# Substitutions in a minibinder against a Fibrobacter transposase/invertase

Target, a Fibrobacter transposase/invertase (TIGR01784 family), possibly a single domain: MSFYKTDTFIRNKYMTYEFDLHESREEGRKEAEAKALEEKKAMARGFRDDGFPLEAISKRTGFTVEEIKAL

Starting binder: HSKEERLEALYEKAEKLLKKLAKTAKKVRKKVKEVEKVEAKLEAAGNESPKLKKELAKLNKQLDKLVDKAFGYQKKIKATAKKIAKVSAEN

Structure prediction before any mutation:
């Protein structure tokens, strides 16, 4: 039996998101950049909350330690 | 394969990756505790022990590898989520 789960299946503590890319090239780029930033913030927050060292998250995300603390 | 069968396969893949990420995150937390214990021993020795400094460097290297692995799994989960969204949007 396939139970279709469309809206929240892949949410976890390291990310929360749904993807749709706009078909408009110009608006799609702006929204994609904003969405990518929010996804990166969610990832960093999840690893921080799961006890990962802030410097290790900083190295791999480009956020400063202070930015990660404030997420 | 039908849309539903493709989605089912993608959800299964995501589930397996999430389990791997959770297991790796547990190893990261355990390694952090090991690092903290050696840091405390080194501090108690006045930060002068070459043996403890060498052990700490080894543990930090192992910790870095585990963190890399966790980020790698997260990247794969993100790619799988993108595919699910794309397949879900097909008519």
């Amino acid at each position: 039996m396939s139970f279709y789960k469309t809206d929240t299946f892949i949410r976890n503590k390291y990310m929360t998101y749904e993807f749709d890319l706009h078909e408009s090239r110009e608006e799609g780029r702006k929204e994609a950049e904003a969405k990518a930033l929010e996804e990166k913030k969610a990832m960093a927050r999840g690893f921080r909350d799961d006890g990962f060292p802030l410097e290790a998250i900083s190295k791999r995300t480009g956020f400063t330690v202070e930015e990660i603390k404030a997420l | 394969h039908s849309k539903e069968e493709r989605l089912e396969a993608l959800y299964e893949k995501a589930e397996k990756l999430l389990k791997k990420l959770a297991k790796t995150a547990k190893k990261v937390r355990k390694k952090v505790k090991e690092v903290e214990k050696v840091e405390a021993k080194l501090e108690a020795a006045g930060n002068e022990s070459p043996k403890l400094k060498k052990e700490l460097a080894k543990l930090n290297k192992q910790l870095d590898k585990l963190v890399d692995k966790a980020f790698g799994y997260q990247k794969k989960i993100k790619a799988t989520a993108k595919k699910i969204a794309k397949v879900s949007a097909e008519n």

All structures and binding outcomes described here are computed rather than measured.

## E to L at position 4

Substituting E to L at position 4 appears neutral for predicted binding. Neither side chain, in the binder's first helix, holds a steady contact with the target. A few contacts lapse elsewhere, including the salt bridge from binder R29 to target D50, without an evident cost. The starting design remains the reference.

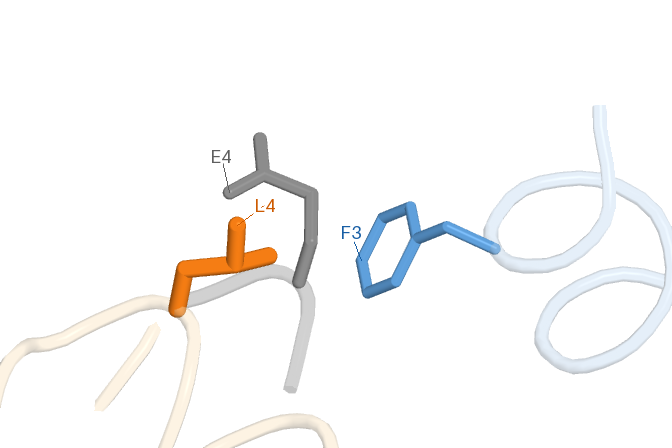
E to L at position 4 near target F3, with the old side chain gray, the new one orange and target residues blue. Here and below, any dashes link polar atoms that lie close in one sampled model; the text goes by what most predictions agree on, which may be fewer bonds.

## L to N at position 21

Following L to N at position 21, the binder is predicted to bind far more weakly. In the reference, L21 reaches from the first helix to target Y14 and F47. The variant has no reliable bound structure, probably because a polar amide is a poor replacement for leucine against these aromatic rings. L21 is retained.

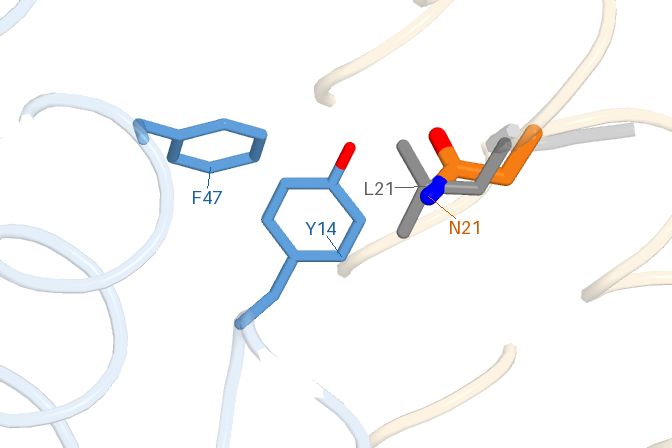
L to N at position 21, overlaid on the reference pose, with target Y14 and F47.

## A to L at position 70

The variant with A to L at position 70 loses much of its predicted affinity. Binder A70, in the second helix, lies against target F47 and F52, whereas the leucine variant cannot be placed with confidence. Both residues are nonpolar, so the likely problem is too little room for the larger one. A70 stays.

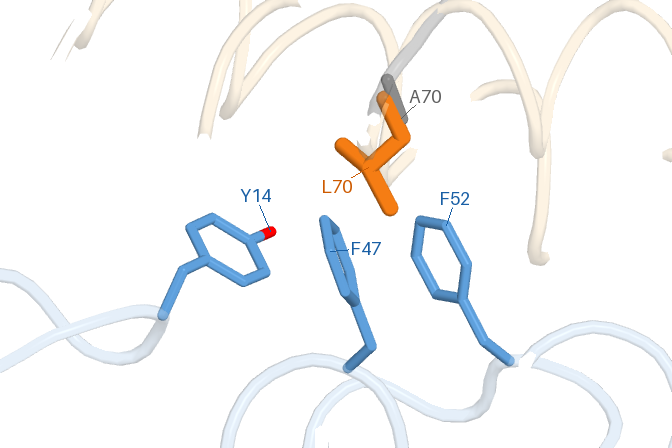
A to L at position 70, overlaid on the reference pose, with target Y14, F47 and F52.

## E to K at position 8

Introduced into the reference, E to K at position 8 produces a gain in predicted binding. Neither residue at this first-helix position touches the target consistently, so direct contacts do not explain the result. Reversing the charge might alter longer-range electrostatics. This variant becomes the reference.

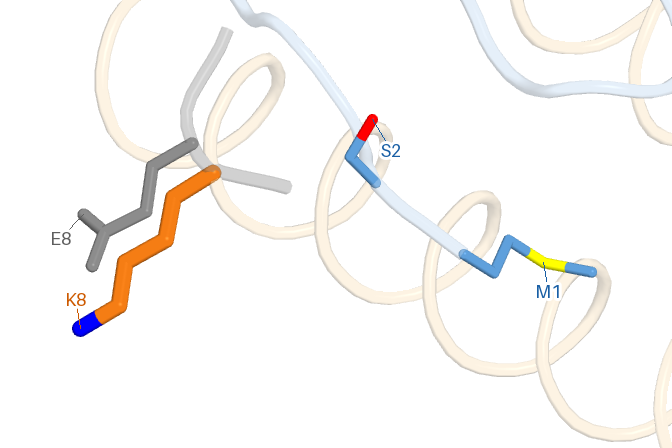
E to K at position 8, with target M1 and S2.

## F to W at position 71

Substituting F to W at position 71 appears to compromise predicted binding severely. Binder F71, in the second helix, nestles against target M43, F47, R60 and T61. With tryptophan, no dependable complex emerges. The site may fit a phenyl ring too closely to accept the larger indole, and F71 is kept.

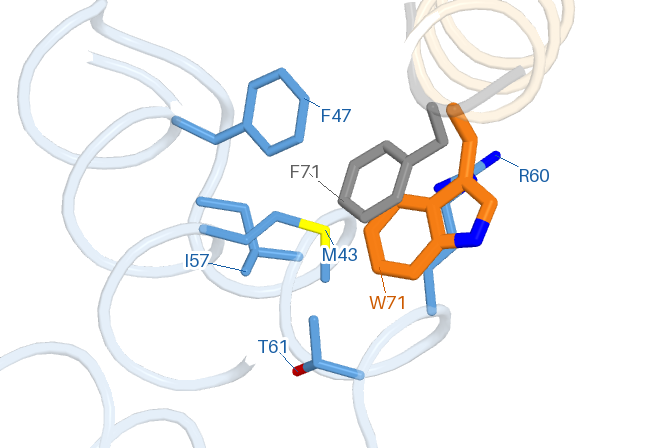
F to W at position 71, overlaid on the reference pose, with target M43, F47, I57, R60 and T61.

## F to H at position 71

Following F to H at position 71, the binder is expected to bind much more weakly. Its placement is again uncertain. Histidine is smaller and more polar than phenylalanine and presumably covers target M43 and F47 less well. Together with the tryptophan result, this suggests that aromaticity alone is insufficient. The reference is unchanged.

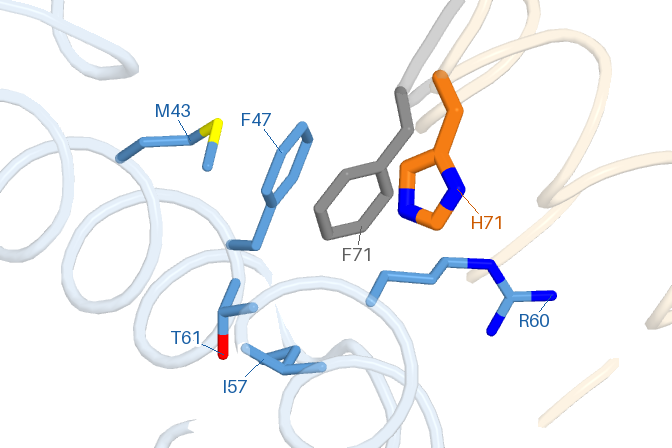
F to H at position 71, overlaid on the reference pose, with target M43, F47, I57, R60 and T61.

## Y to D at position 11, V to L at 28 and A to V at 81

The variant combining Y to D at position 11, V to L at 28 and A to V at 81 loses predicted affinity by a wide margin. In the reference, binder Y11 and V28, in the first helix, touch target F3 and F52 respectively, and binder A81, in the second, touches target Y17. The variant yields no credible binding mode. Lost aromatic packing or crowding could be responsible, but the substitutions cannot be judged separately. None is kept.

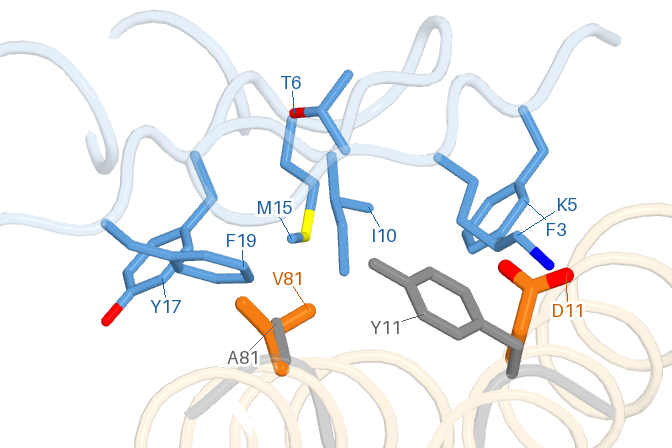
Y to D at position 11 and A to V at 81, overlaid on the reference pose, with target residues including F3 and Y17.

## A to E at position 81

Introduced into the reference, A to E at position 81 produces a gain in computed binding. The alanine's contact with target Y17 disappears, and the glutamate finds no steady partner. The binder shifts, however, and its K78 now packs against target E39. The benefit may come from this repositioning, since the glutamate's own contacts do not account for it. E81 is carried forward.

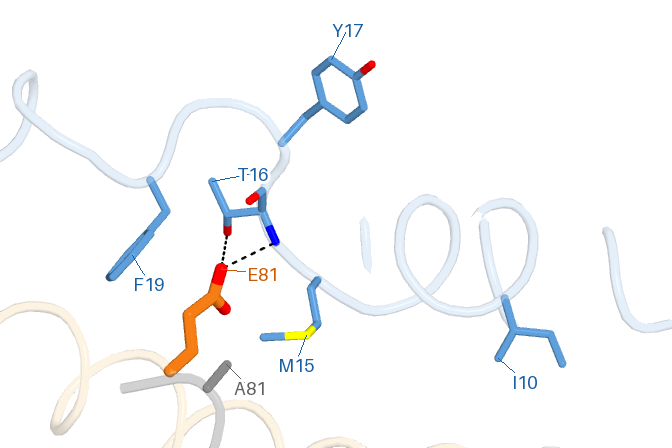
A to E at position 81, with target I10, M15, T16, Y17 and F19.

## Y to K at position 11, L to F at 18 and Q to F at 74

Substituting Y to K at position 11, L to F at 18 and Q to F at 74 appears to boost predicted binding. In the current reference, binder Y11 has no steady contact, whereas K11 lies against target F3 and Y4. Binder L18, also in the first helix, touches target I10, and F18 extends this to Y4, R11 and M15. In the second helix, F74 keeps the glutamine's contacts with target M43 and F47 and adds Y14 and M15.

The pose also shifts. Binder L21 gains packing against target F47, and binder E81 forms a salt bridge with target R11, while binder A70 and K78 lose packing against target F47 and E39 respectively. Broader burial of nonpolar surface by the phenyl rings is a plausible explanation, although no single substitution can be credited. All three enter the reference.

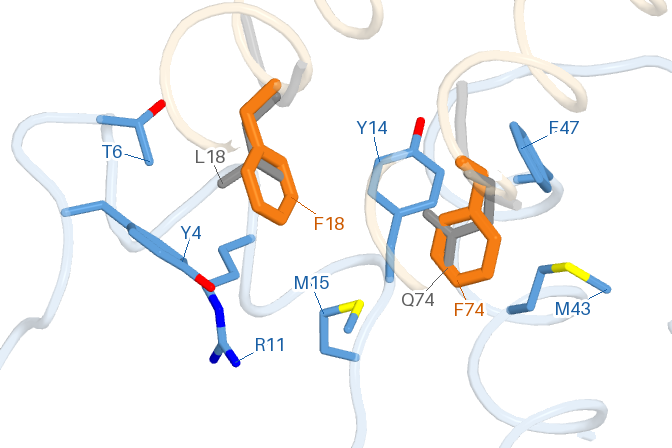
Q to F at position 74 and L to F at 18, with target Y4, T6, R11, Y14, M15, M43 and F47.

## K to E at position 26, K to N at 75 and K to Q at 78

Following K to E at position 26, K to N at 75 and K to Q at 78, the binder is predicted to bind about as strongly as before. Positions 26 and 75 make no lasting target contact in either form. Binder K78 rests on target M15 and forms a salt bridge with target E39, whereas Q78 only grazes E39. That charge pair thus seems dispensable in this combination. The reference stands.

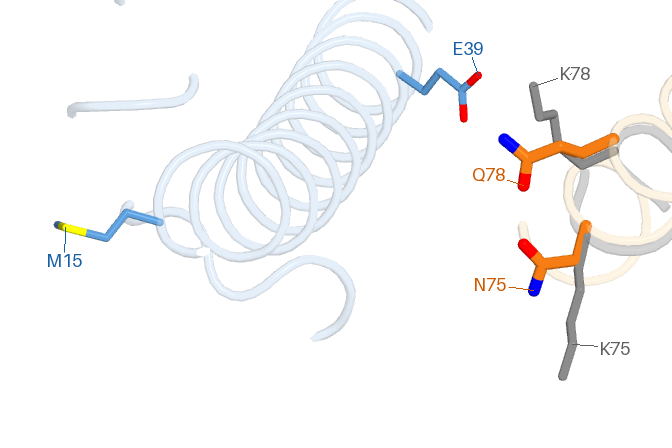
K to Q at position 78 and K to N at 75, with target M15 and E39.

## K to R at position 86

The variant with K to R at position 86 keeps its predicted affinity. This site, late in the second helix, stays positively charged and clear of the target. The pose moves, separating binder F18 from target R11 and binder L21 and F74 from target Y14, with little net effect. The substitution is not adopted.

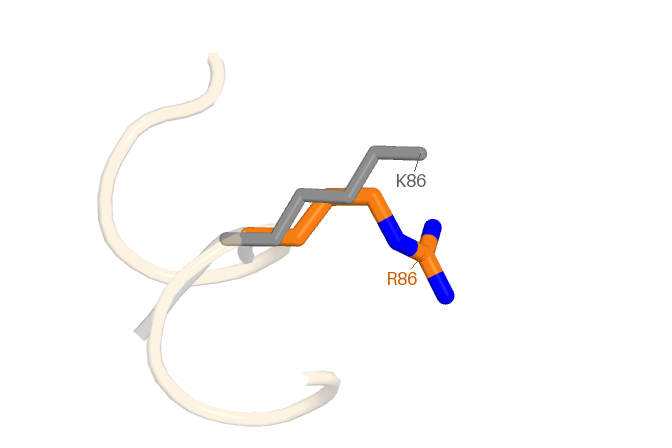
K to R at position 86, with no target residue close enough to be drawn.

## R to H at position 29, K to L at 78 and E to M at 81

Introduced together into the reference, R to H at position 29, K to L at 78 and E to M at 81 produce a loss in predicted binding. Binder H29, in the first helix, keeps the arginine's hydrogen bond to the backbone of target D50 but loses its packing and salt bridge. Binder L78 touches target Y17 and E39 without the lysine's charge pairing. Binder M81 lies against target Y14, giving up the glutamate's hydrogen bond to target Y4 and salt bridge with target R11.

In the shifted pose, binder K82 pairs with target E39, but binder F74 leaves target M15. The new contacts seemingly fail to offset the lost ones, and the reference is retained.

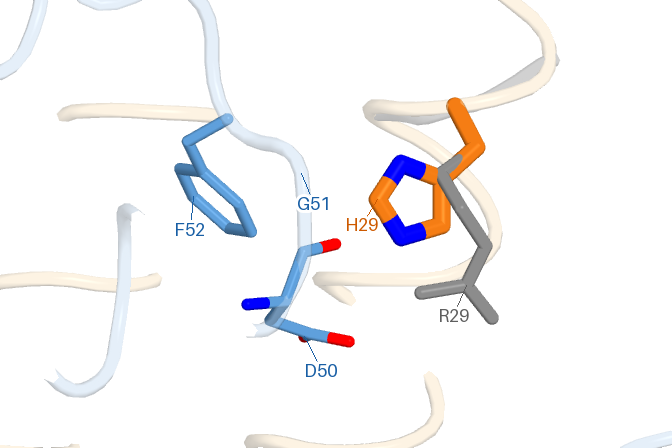
R to H at position 29, with the old binder overlaid on the new pose, near target D50, G51 and F52.

## F to L at position 71

Substituting F to L at position 71 appears to compromise predicted binding heavily. No trustworthy pose replaces the phenylalanine's packing against target M43, F47, R60 and T61. Leucine is hydrophobic but smaller and not flat, so the site probably selects for shape as well as nonpolar character. F71 remains.

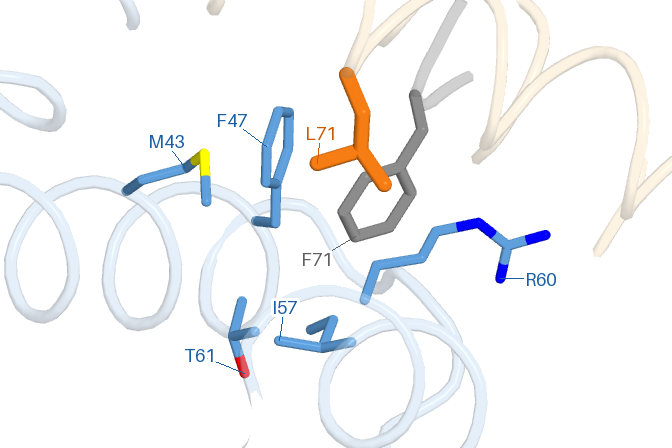
F to L at position 71, with target M43, F47, I57, R60 and T61.

## F to V at position 18, D to F at 68 and F to L at 71

Following F to V at position 18, D to F at 68 and F to L at 71, modelled binding is far weaker. The variant has no well-defined placement. It removes the ring that meets target Y4, I10, R11 and M15, along with the charge that pairs binder D68 with target R60. Since L71 alone causes a large predicted loss, little can be inferred about the other two substitutions. None is carried forward.

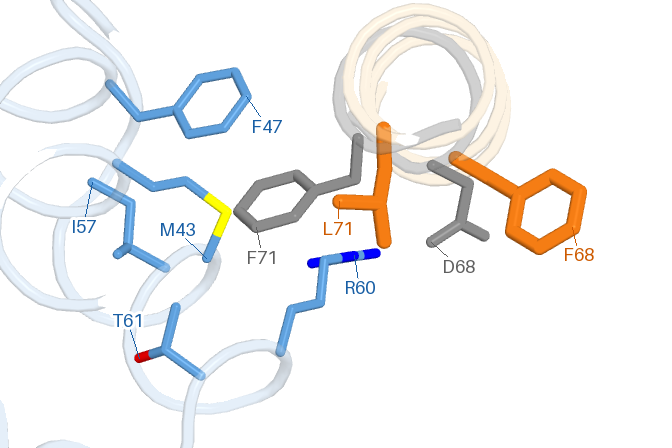
F to L at position 71 and D to F at 68, overlaid on the reference pose, with target M43, F47, I57, R60 and T61.

## K to M at position 11, R to L at 29 and E to Q at 81

The variant with K to M at position 11, R to L at 29 and E to Q at 81 suffers a large loss of predicted affinity. Binder M11 lacks the lysine's contacts with target F3 and Y4. Binder L29 touches target G51 but cannot reproduce the arginine's polar bonds to D50. Binder Q81 trades target Y4 and R11 for E18 and a hydrogen bond to the Y14 backbone, still touching M15.

The pose shifts, and binder F74 again loses target M15. Removing charged contacts at both ends of the interface may explain the decline, though individual contributions are unresolved. The reference is kept.

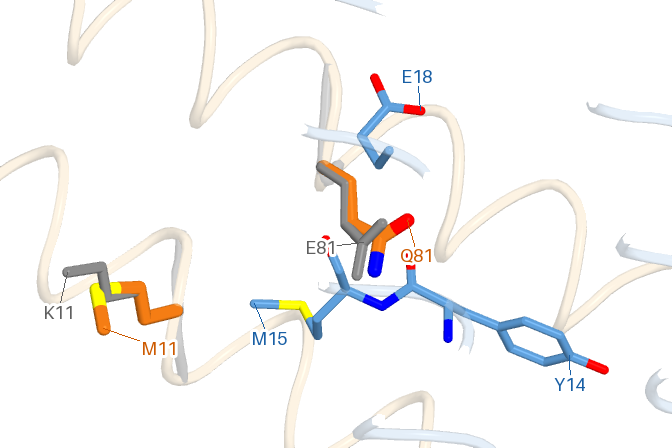
E to Q at position 81 and K to M at 11, with the old binder overlaid on the new pose, near target Y14, M15 and E18.

## D to I at position 68, F to V at 71 and E to Q at 81

Introduced into the reference, D to I at position 68, F to V at 71 and E to Q at 81 produce a steep loss in predicted binding. No convincing complex is obtained. Binder I68 and Q81 lack the charges that pair with target R60 and R11, and V71 is much smaller than the ring it replaces. Earlier variants make position 71 a likely contributor, but valine is not tested alone. The substitutions are discarded.

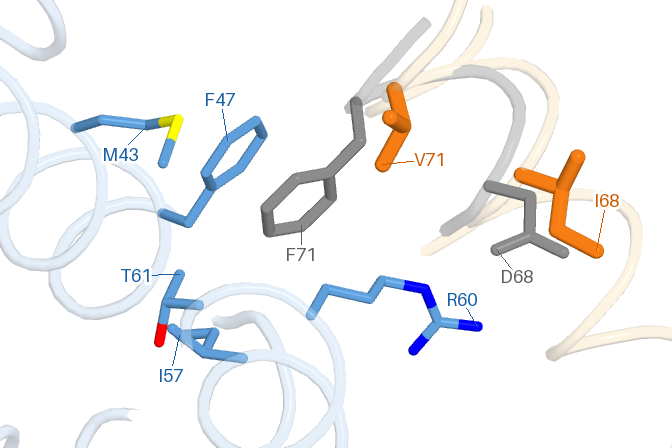
F to V at position 71 and D to I at 68, overlaid on the reference pose, with target M43, F47, I57, R60 and T61.

## E to N at position 15

Substituting E to N at position 15 appears neutral for computed binding. Binder E15, in the first helix, only brushes target K5 and T6, while N15 touches and hydrogen-bonds to target D7. The new bond may simply replace bonds to water. The reference does not change.

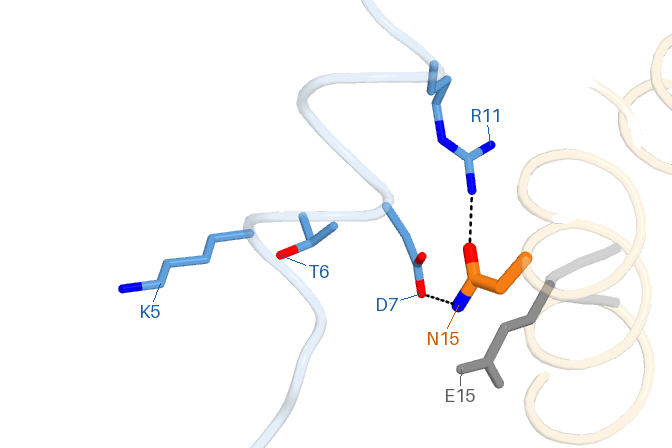
E to N at position 15, with target K5, T6, D7 and R11.

## The final design and what the target favors

The best design carries E to K at position 8, Y to K at 11, L to F at 18, Q to F at 74 and A to E at 81. It is predicted to bind far better than the starting design, with a confidently modelled interface.

Final binder: HSKEERLKALKEKAEKLFKKLAKTAKKVRKKVKEVEKVEAKLEAAGNESPKLKKELAKLNKQLDKLVDKAFGYFKKIKATEKKIAKVSAEN

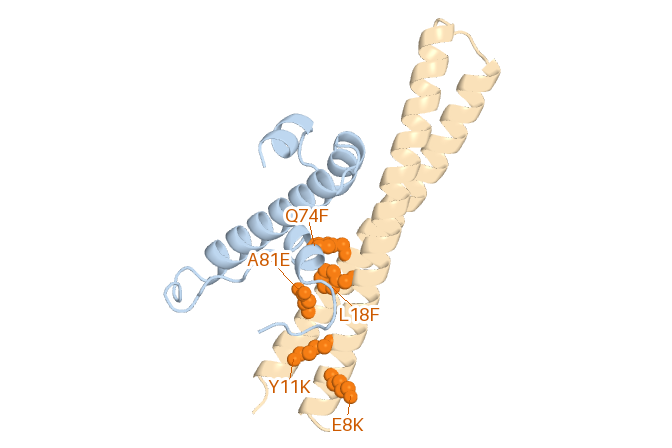
The final complex, with the target pale blue, the binder pale orange and side chains that differ from the start as orange spheres.

The predictions favor a closely fitted nonpolar core around target M43, F47 and F52. The clearest preferences are phenylalanine at binder position 71, leucine at 21 and a small residue, alanine, at 70. Binder A25, V28, V32 and V67 continue this surface over target F52, P53 and A56. Binder F18 and F74, favored as a group with K11, extend coverage to target Y4, I10, Y14 and M15.

Around this core, the favored design pairs binder R29 with target D50, binder D64 and D68 with target R60, and binder E81 with target R11 and Y4. Support for these pairings is less direct, because they are altered only in combination. Lysine is preferred to glutamate at binder position 8 despite making no steady contact, while the changes tried at 4, 15 and 86 matter little.

The predictions argue against replacing binder F71, placing a polar residue at 21, enlarging 70, or removing the charges at 29 and 81 together.